Side-chain replacements in an antibody Fv against a DUF433 protein

The starting design is an antibody Fv that sits across helices and adjoining loops of a DUF433 domain-containing protein from an Ignavibacteria bacterium.

Target sequence: MSKVINIDPEIMSGAPVFAGSRVTIKTFFDYLEQGHSIEDFLEGFPSVSREQVLNLLDLARQTLTCKEKLSMIYEDIVR

Starting Fv: VH: QVQLQQSGPGLVKPSQTLSLTCTVAGGSISSSGYFWSWIRQPAGKGLEWIGRISYSGRTHYNPSLKSRVTISVDTSKNQFSLRLSSVTAEDTAVYYCARGEIHTGDTQGVLDVWGKGTTVTVSS VL: AIRMTQSPSSLSASVGDRVTITCQASQDIEDMVNWYQQKPGKAPKLLIYVASNLHTGVPSRFSGSGFGTDFTFTISSLQPEDIATYYCQQSYLLPLTFGQGTKLEIK

Co-folded model of the target and the binder:
Amino acid sequence: MSKVINIDPEIMSGAPVFAGSRVTIKTFFDYLEQGHSIEDFLEGFPSVSREQVLNLLDLARQTLTCKEKLSMIYEDIVR
Amino acid sequence: QVQLQQSGPGLVKPSQTLSLTCTVAGGSISSSGYFWSWIRQPAGKGLEWIGRISYSGRTHYNPSLKSRVTISVDTSKNQFSLRLSSVTAEDTAVYYCARGEIHTGDTQGVLDVWGKGTTVTVSS
Amino acid sequence: AIRMTQSPSSLSASVGDRVTITCQASQDIEDMVNWYQQKPGKAPKLLIYVASNLHTGVPSRFSGSGFGTDFTFTISSLQPEDIATYYCQQSYLLPLTFGQGTKLEIK
Repeated sequence: MSKVINIDPEIMSGAPVFAGSRVTIKTFFDYLEQGHSIEDFLEGFPSVSREQVLNLLDLARQTLTCKEKLSMIYEDIVR
Repeated sequence: QVQLQQSGPGLVKPSQTLSLTCTVAGGSISSSGYFWSWIRQPAGKGLEWIGRISYSGRTHYNPSLKSRVTISVDTSKNQFSLRLSSVTAEDTAVYYCARGEIHTGDTQGVLDVWGKGTTVTVSS
Repeated sequence: AIRMTQSPSSLSASVGDRVTITCQASQDIEDMVNWYQQKPGKAPKLLIYVASNLHTGVPSRFSGSGFGTDFTFTISSLQPEDIATYYCQQSYLLPLTFGQGTKLEIK
């Protein structure tokens, strides 16, 4: 599996980006939250591949649907 | 270097469809990495983005125009066009076509080449 | 849609002055702001892209900076040919939006 997320203080002030790009993970979610498609995002950010987006979504799914992983990052979890 | 040559009528009657064409010279409209955009400017006012069509054929329109807009491409003529239906006096403006370069900084296109503009008056 | 608010709306300055124009986005757009110059009766012309990059052929007296919501455009030493209206524009989200413009005049 290719590296999906990169964190480098020299890129976007250390904000998480898609690996091999300067496109932040925040940007992708902003597109989805505005009702834009993955295709709309990829068309405007060609340094990001569709595979990277799908791998990102898979990471999010694994974390958000796993009790143990979610509880490590989200203090408001109902116990 | 790429130039954009605009054509179309300068006078349109209310309720009719405004139709403008932009011809790409010195490059191909099918080249990857570009958006082909329309922008308008009422006299003495600011710029309003109308919409664009990408090299892949995908379109995006400003919601403010209430789906009155159609942007299309004719690759055989190396042209893209704007149709704005049901015009009113409020659509009177200078209309610009512009090229957006996608690869410049991974953005939604930097408008790096502009047509000279077409003054369109909507009047009885 | 992302609103872009420019300040000031108009500005008078003398040849040789340092001129500063600001632009504020209604949400975080990272560095995805572009700056255009429009001379009377002409189409806009790209000067600065992605906050700080000079477009090909643009004189080095023009510069830009900023990240997030607050952006600055500067002319280090104003020249007579710089009489124009200047626009910021965000290219972060669709629809693309412009600031309302800053009219620059020479005193």

Numbering runs sequentially along each chain, and antibody residues are marked heavy or light. Heavy CDR2 faces an acidic patch formed by target Glu39, Asp40 and Glu43, while heavy CDR3 lies against target Gly44, Phe45 and Pro46. Light CDR3 rests along the target's helical stretch from Lys26 to Gln34, and light CDR1 reaches target Met12, Arg22 and Thr24.

Structures and effects alike are computed, with each outcome coming from a comparison of predicted interfaces and none from measurement. Each variant is made from and judged against the reference, meaning the best design so far.

1. Light Tyr92Phe removes the hydroxyl from a residue that hydrogen-bonds to target Lys26, Thr27 and Asp30. Predicted binding is weaker. The ring still rests on target Thr27 and the backbone still bonds to target Tyr31, but the side-chain hydrogen bonds disappear, as does the contact of light Asp28 with target Lys26. The hydroxyl probably ties this loop to the polar face of the helix.

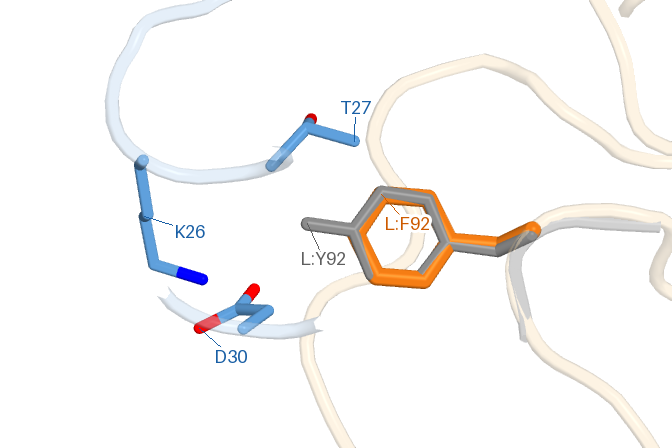
Light Tyr92Phe, with the old side chain in gray, the new in orange, and target Lys26, Thr27 and Asp30 in blue. In every panel, a dashed line is a polar contact in that particular model; the text goes by what most predictions agree on, which may be fewer bonds.

2. Heavy Asp106Leu is combined with light Met32Asp/Leu93Ile. The aspartate touches target Val23 and Phe45 and bonds to Ser47, the methionine meets target Phe45, and the leucine covers target Asp30, Tyr31 and Gln34. The variant is predicted to bind far worse. No reliable placement emerges, so the cause is uncertain, though a carboxylate beside target Phe45 is a plausible liability.

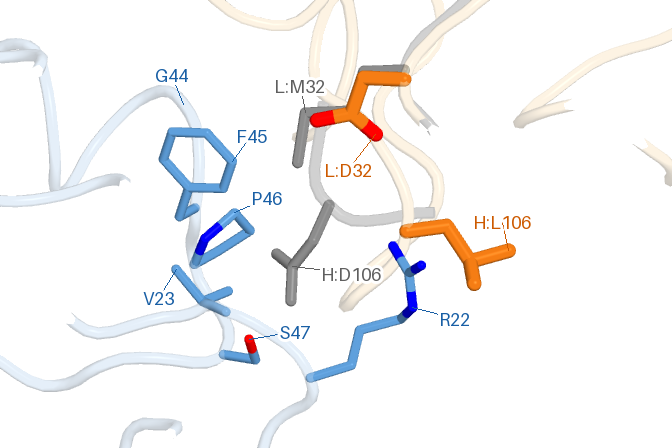
Heavy Asp106Leu and light Met32Asp, with target Arg22, Val23 and Gly44 through Ser47.

3. Heavy Ser54His enlarges a residue that hydrogen-bonds to target Glu43. The replacement is predicted to be deleterious. Histidine finds no lasting contact, heavy Ser56 loses its own bond to that glutamate, and heavy His60 stops packing against target Asp40. The rigid ring seems to fit poorly and unsettle its neighbors.

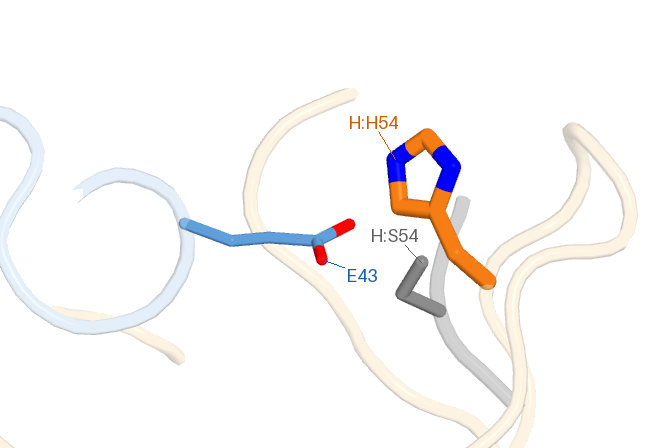
Heavy Ser54His beside target Glu43.

4. Heavy Ile102Val comes with light Met32Ala/Val33Leu. The isoleucine lies against target Gly44 and Pro46 and the methionine against target Phe45, while light Val33 has no persistent contact. Predicted binding is improved, and all three replacements enter the reference. Heavy Val102 keeps target Pro46, and neither new light residue engages steadily. Heavy Phe35 now reaches target Gly44, and light Asp31 reaches target Met12. Less bulk may let the surfaces settle closer, but no single replacement can be credited.

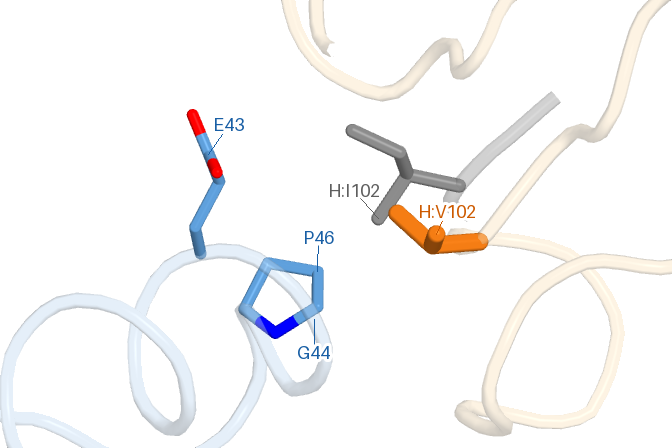
Heavy Ile102Val with target Glu43, Gly44 and Pro46.

5. Heavy Phe35Tyr adds a hydroxyl to a ring lying against target Glu43 and Gly44. Predicted binding is stronger, and the tyrosine is carried forward. It stays against target Gly44 and hydrogen-bonds to its backbone. Glycine leaves the main chain accessible, which likely suits a long aromatic side chain with a polar tip.

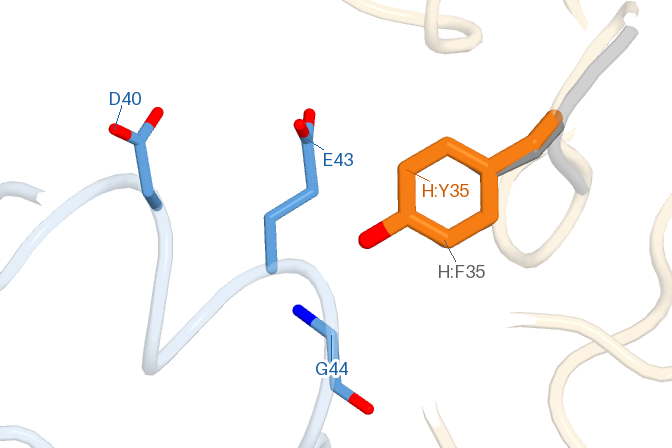
Heavy Phe35Tyr with target Asp40, Glu43 and Gly44.

6. Heavy Arg52Lys/Asp106Lys is paired with light Asp31His. The arginine grazes target Tyr31, and heavy Asp106 contacts target Val23, Phe45 and Ser47. Light Asp31 touches target Met12 and forms a salt bridge with target Arg22. Predicted binding is greatly reduced, and the complex cannot be modelled with confidence. Removing two carboxylates and adding positive charge near target Arg22 may be responsible.

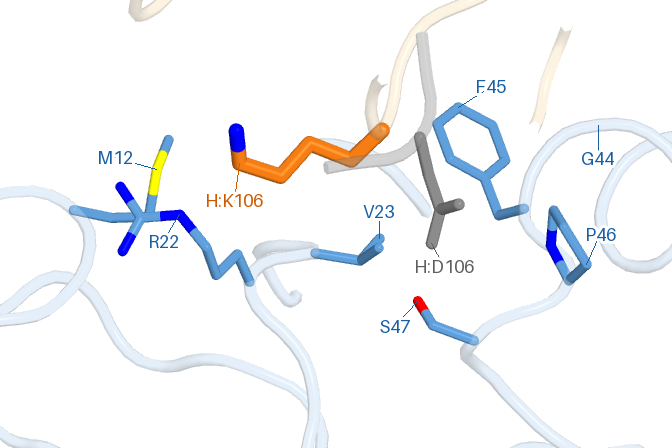
Heavy Asp106Lys among target residues including Arg22, Val23, Phe45 and Ser47.

7. Light Tyr92Lys replaces the ring that lies on target Thr27 and Asp30 and bonds to target Lys26 and Asp30. This variant is predicted to bind worse. Lysine touches and bonds to target Thr27 alone, and hydrogen bonds vanish between heavy Asp106 and target Ser47 and between light Glu30 and target Thr27. A flexible amine apparently cannot stand in for ring and hydroxyl together.

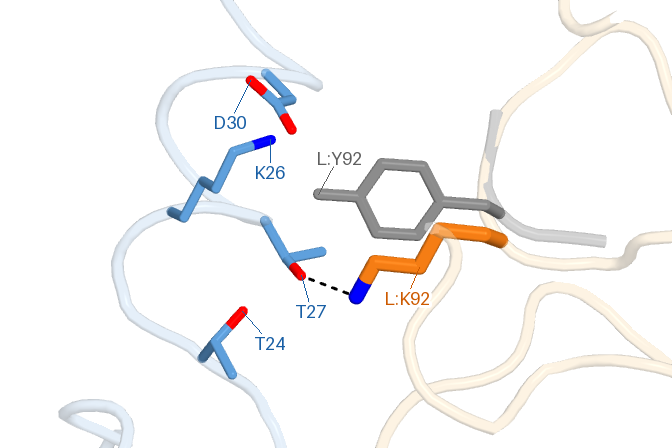
Light Tyr92Lys with target Thr24, Lys26, Thr27 and Asp30.

8. Heavy Arg58Asp reverses the charge of a residue that leans on target Glu39 and pairs with target Asp40. It is predicted to be strongly deleterious. There is no dependable structure to inspect, but a lost salt bridge and repulsion from the acidic patch are the natural explanation.

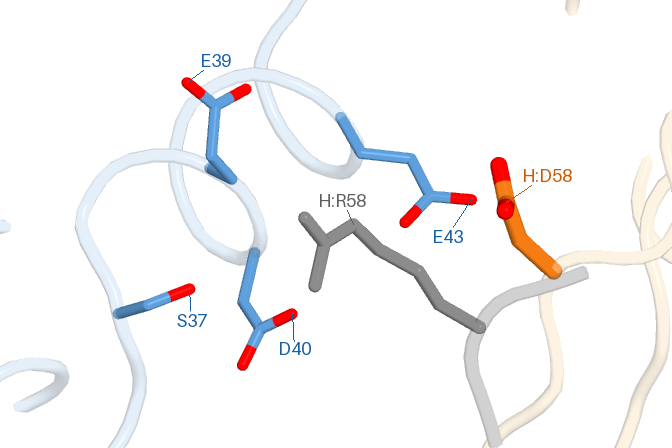
Heavy Arg58Asp with target Ser37, Glu39, Asp40 and Glu43.

9. Heavy Tyr35Leu/Gly105Asp joins light Leu93Gly. The tyrosine bonds to the backbone of target Gly44, the glycine brushes target Arg22, and the leucine covers target Asp30, Tyr31 and Gln34. Predicted binding is much weaker, with no convincing docked arrangement. Stripping packing surface from both chains could account for this, though the contributions cannot be separated.

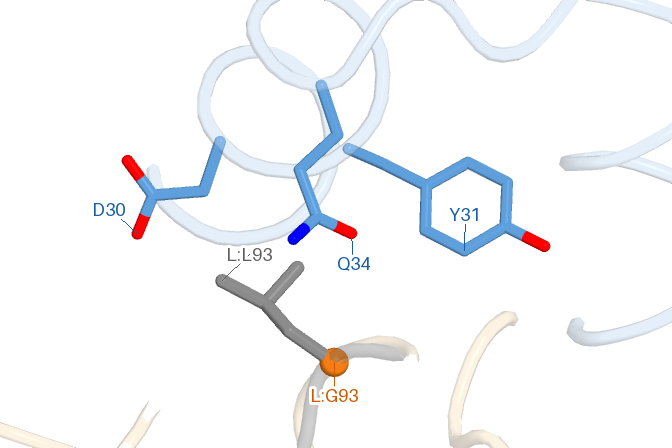
Light Leu93Gly laid onto the reference pose, with target Asp30, Tyr31 and Gln34.

10. Heavy Ser54Thr/Tyr55Asp alters two residues that contact target Glu43, while light Leu93Asp alters the leucine on target Asp30, Tyr31 and Gln34. The combination is predicted to bind far worse. Its placement is uncertain, but each new carboxylate would face an acidic target residue, so repulsion is a reasonable suspect.

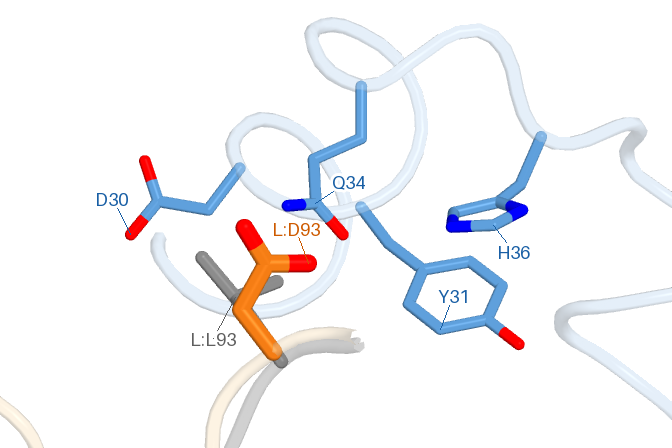
Light Leu93Asp laid onto the reference pose, with target Asp30, Tyr31, Gln34 and His36.

11. Heavy Ser56Phe/Arg58Gln accompanies light Asp28Leu. The serine bonds to target Glu43, the arginine engages target Glu39 and Asp40, and the aspartate touches target Lys26. Predicted binding is sharply reduced, and the Fv finds no trustworthy position. All three replacements remove a polar or charged partner for a target charge, and the losses may add up.

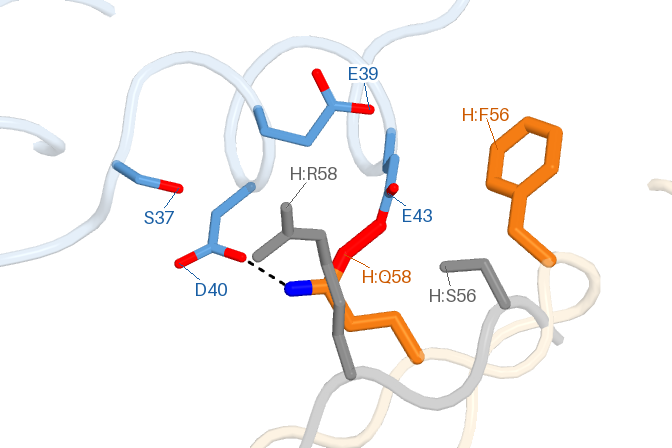
Heavy Ser56Phe/Arg58Gln with target Ser37, Glu39, Asp40 and Glu43.

12. Heavy Tyr35His puts a smaller ring where tyrosine touches target Gly44 and bonds to its backbone. Predicted binding is far weaker. Histidine only skims target Glu43 and Gly44, and light Leu94 loses a backbone hydrogen bond to target Gln34. Heavy Arg58 gains a bond to target Ser37 and a salt bridge to target Glu43, without compensating. The smaller ring probably lacks the reach to pack here.

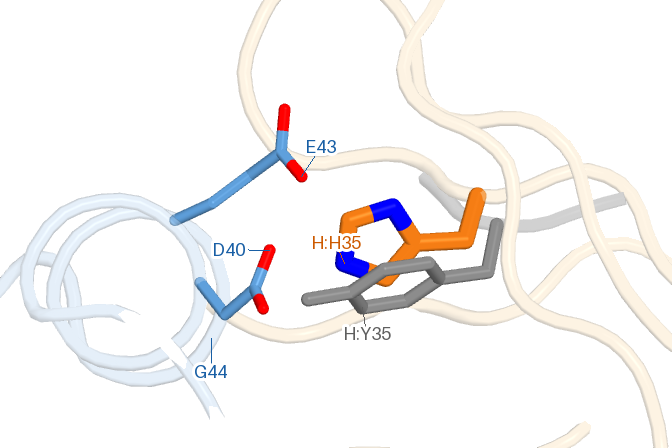
Heavy Tyr35His with target Asp40, Glu43 and Gly44.

13. Heavy Val102Leu/Asp106Ser is combined with light Leu94Asn. The valine sits on target Pro46, the aspartate contacts target Val23, Phe45 and Ser47, and the leucine backbone bonds to target Gln34. The set is predicted to be deleterious. Heavy Leu102 shifts to target Gly44, and the serine and asparagine make only glancing contacts, although heavy His60 picks up target His36. Loosening at those two replaced sites may explain the decline.

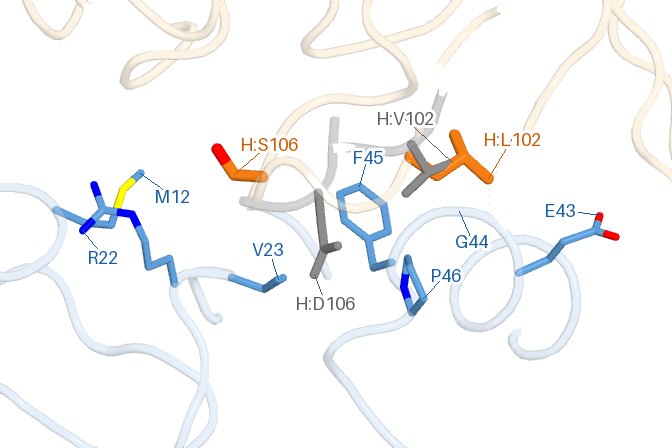
Heavy Val102Leu/Asp106Ser among target residues including Arg22, Val23, Gly44, Phe45 and Pro46.

14. Heavy Tyr35Ser/Val102His/Gln108Pro changes the tyrosine on target Gly44, the valine on target Pro46, and a glutamine that bonds to target Tyr31 and touches target Phe45. Predicted binding is reduced. Serine makes no stable contact, but histidine takes over the bond to the target Gly44 backbone, and proline lies against target Gly44 and Phe45. These contacts, and a new backbone bond from heavy Gly105 to target Arg22, may partly offset the missing tyrosine ring.

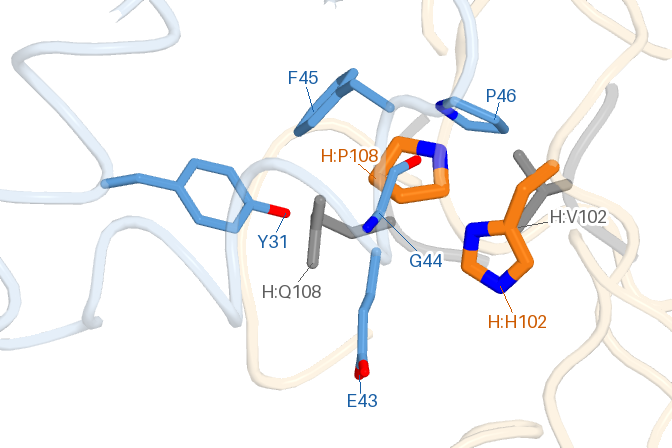
Heavy Val102His/Gln108Pro with target Tyr31 and Glu43 through Pro46.

15. Heavy Ser54Asp swaps the hydroxyl that bonds to target Glu43 for a carboxylate. The variant is predicted to bind much worse and yields no reliable complex. Most likely, exchanging a hydrogen-bond donor for a negative charge repels the glutamate.

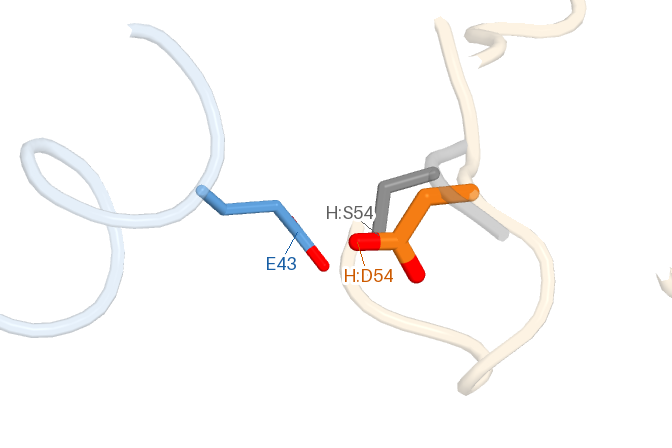
Heavy Ser54Asp laid onto the reference pose, beside target Glu43.

16. Heavy Gln108Thr shortens the residue that bonds to target Tyr31 and lies against both it and target Phe45. The replacement is predicted to be beneficial and joins the reference. Threonine nestles against target Gly44 and Phe45. Heavy Arg58 moves its salt bridge from target Asp40 to Glu43, heavy His60 packs against target Asp40, and heavy Tyr35 loses its bond to target Gly44 while staying in contact. A closer overall fit seems to outweigh the hydrogen bonds given up.

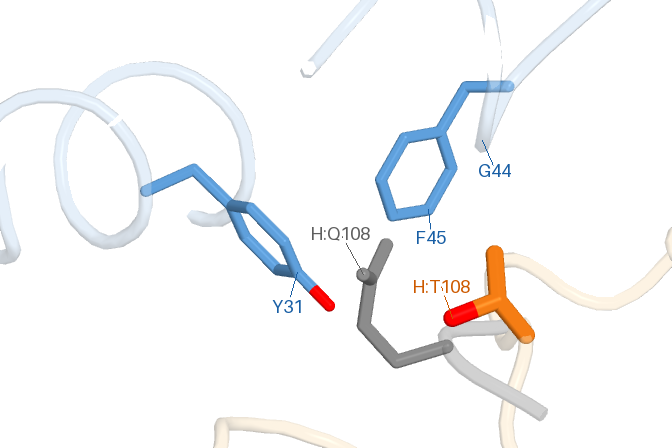
Heavy Gln108Thr with target Tyr31, Gly44 and Phe45.

17. Heavy Ser54Lys puts a long, basic side chain in place of the serine bonded to target Glu43. Predicted binding is essentially unchanged, and the reference keeps serine. Lysine lies against the glutamate without the hydrogen bond, while heavy Tyr55 loses target Glu43 and heavy Arg58 loses target Glu39. Favorable charge may roughly balance those losses.

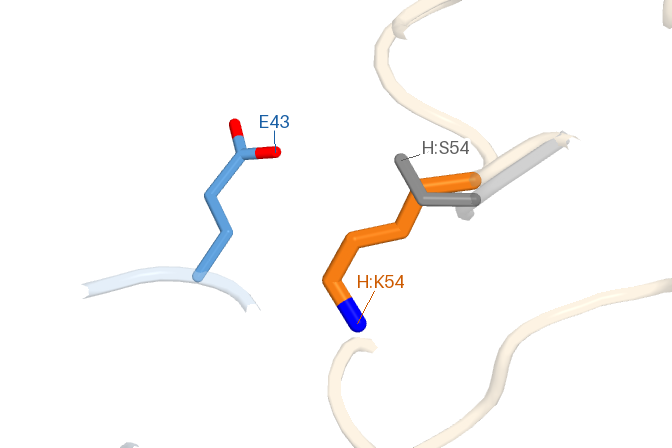
Heavy Ser54Lys beside target Glu43.

18. Heavy His60Asp replaces a ring that rests on target Asp40 and hydrogen-bonds to it. Predicted binding is weaker. The new aspartate merely brushes target His36, and heavy Arg58 trades packing against target Asp40 for a salt bridge with it. Again, a carboxylate appears to be a poor partner for the acidic patch.

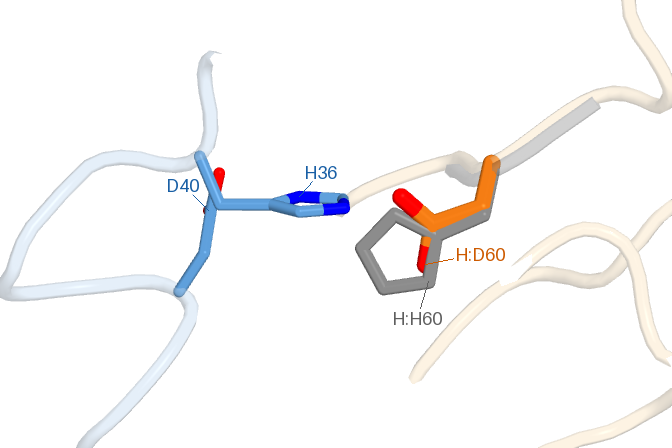
Heavy His60Asp with target His36 and Asp40.

The best design overall is variant 16, carrying heavy Phe35Tyr/Ile102Val/Gln108Thr and light Met32Ala/Val33Leu. It is predicted to bind far better than the starting Fv, and its interface is modelled with confidence.

Final Fv: VH: QVQLQQSGPGLVKPSQTLSLTCTVAGGSISSSGYYWSWIRQPAGKGLEWIGRISYSGRTHYNPSLKSRVTISVDTSKNQFSLRLSSVTAEDTAVYYCARGEVHTGDTTGVLDVWGKGTTVTVSS VL: AIRMTQSPSSLSASVGDRVTITCQASQDIEDALNWYQQKPGKAPKLLIYVASNLHTGVPSRFSGSGFGTDFTFTISSLQPEDIATYYCQQSYLLPLTFGQGTKLEIK

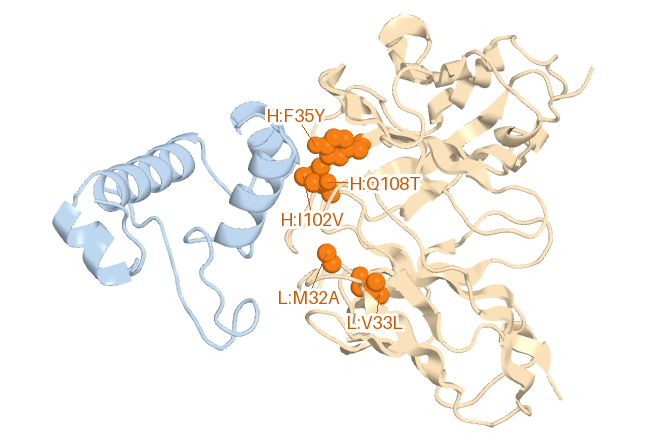
The final complex, with the target in pale blue, the Fv in pale orange and the side chains that differ from the start as orange spheres.

The predictions favor hydrogen-bond donors and positive charge opposite target Glu39, Asp40 and Glu43, supplied by heavy Ser54, Ser56, Arg58 and His60. Around target Gly44, Phe45 and Pro46 they favor close packing, with tyrosine at heavy 35 and a compact threonine at heavy 108. Valine at heavy 102, alanine at light 32 and leucine at light 33 are supported only as a group. Along target Lys26 to Asp30, light 92 does best with both the ring and the hydroxyl of tyrosine. Light Leu93 on the helix, and light Asp31 and heavy Asp106 near target Arg22, also look worth keeping, although they were changed only in combinations.

The clearest thing to avoid is a carboxylate facing the acidic patch, since aspartate at heavy 54, 58 or 60 reduces predicted binding on its own. Histidine is also disfavored at heavy 35 and 54, and lysine at heavy 54 is tolerated without a predicted gain.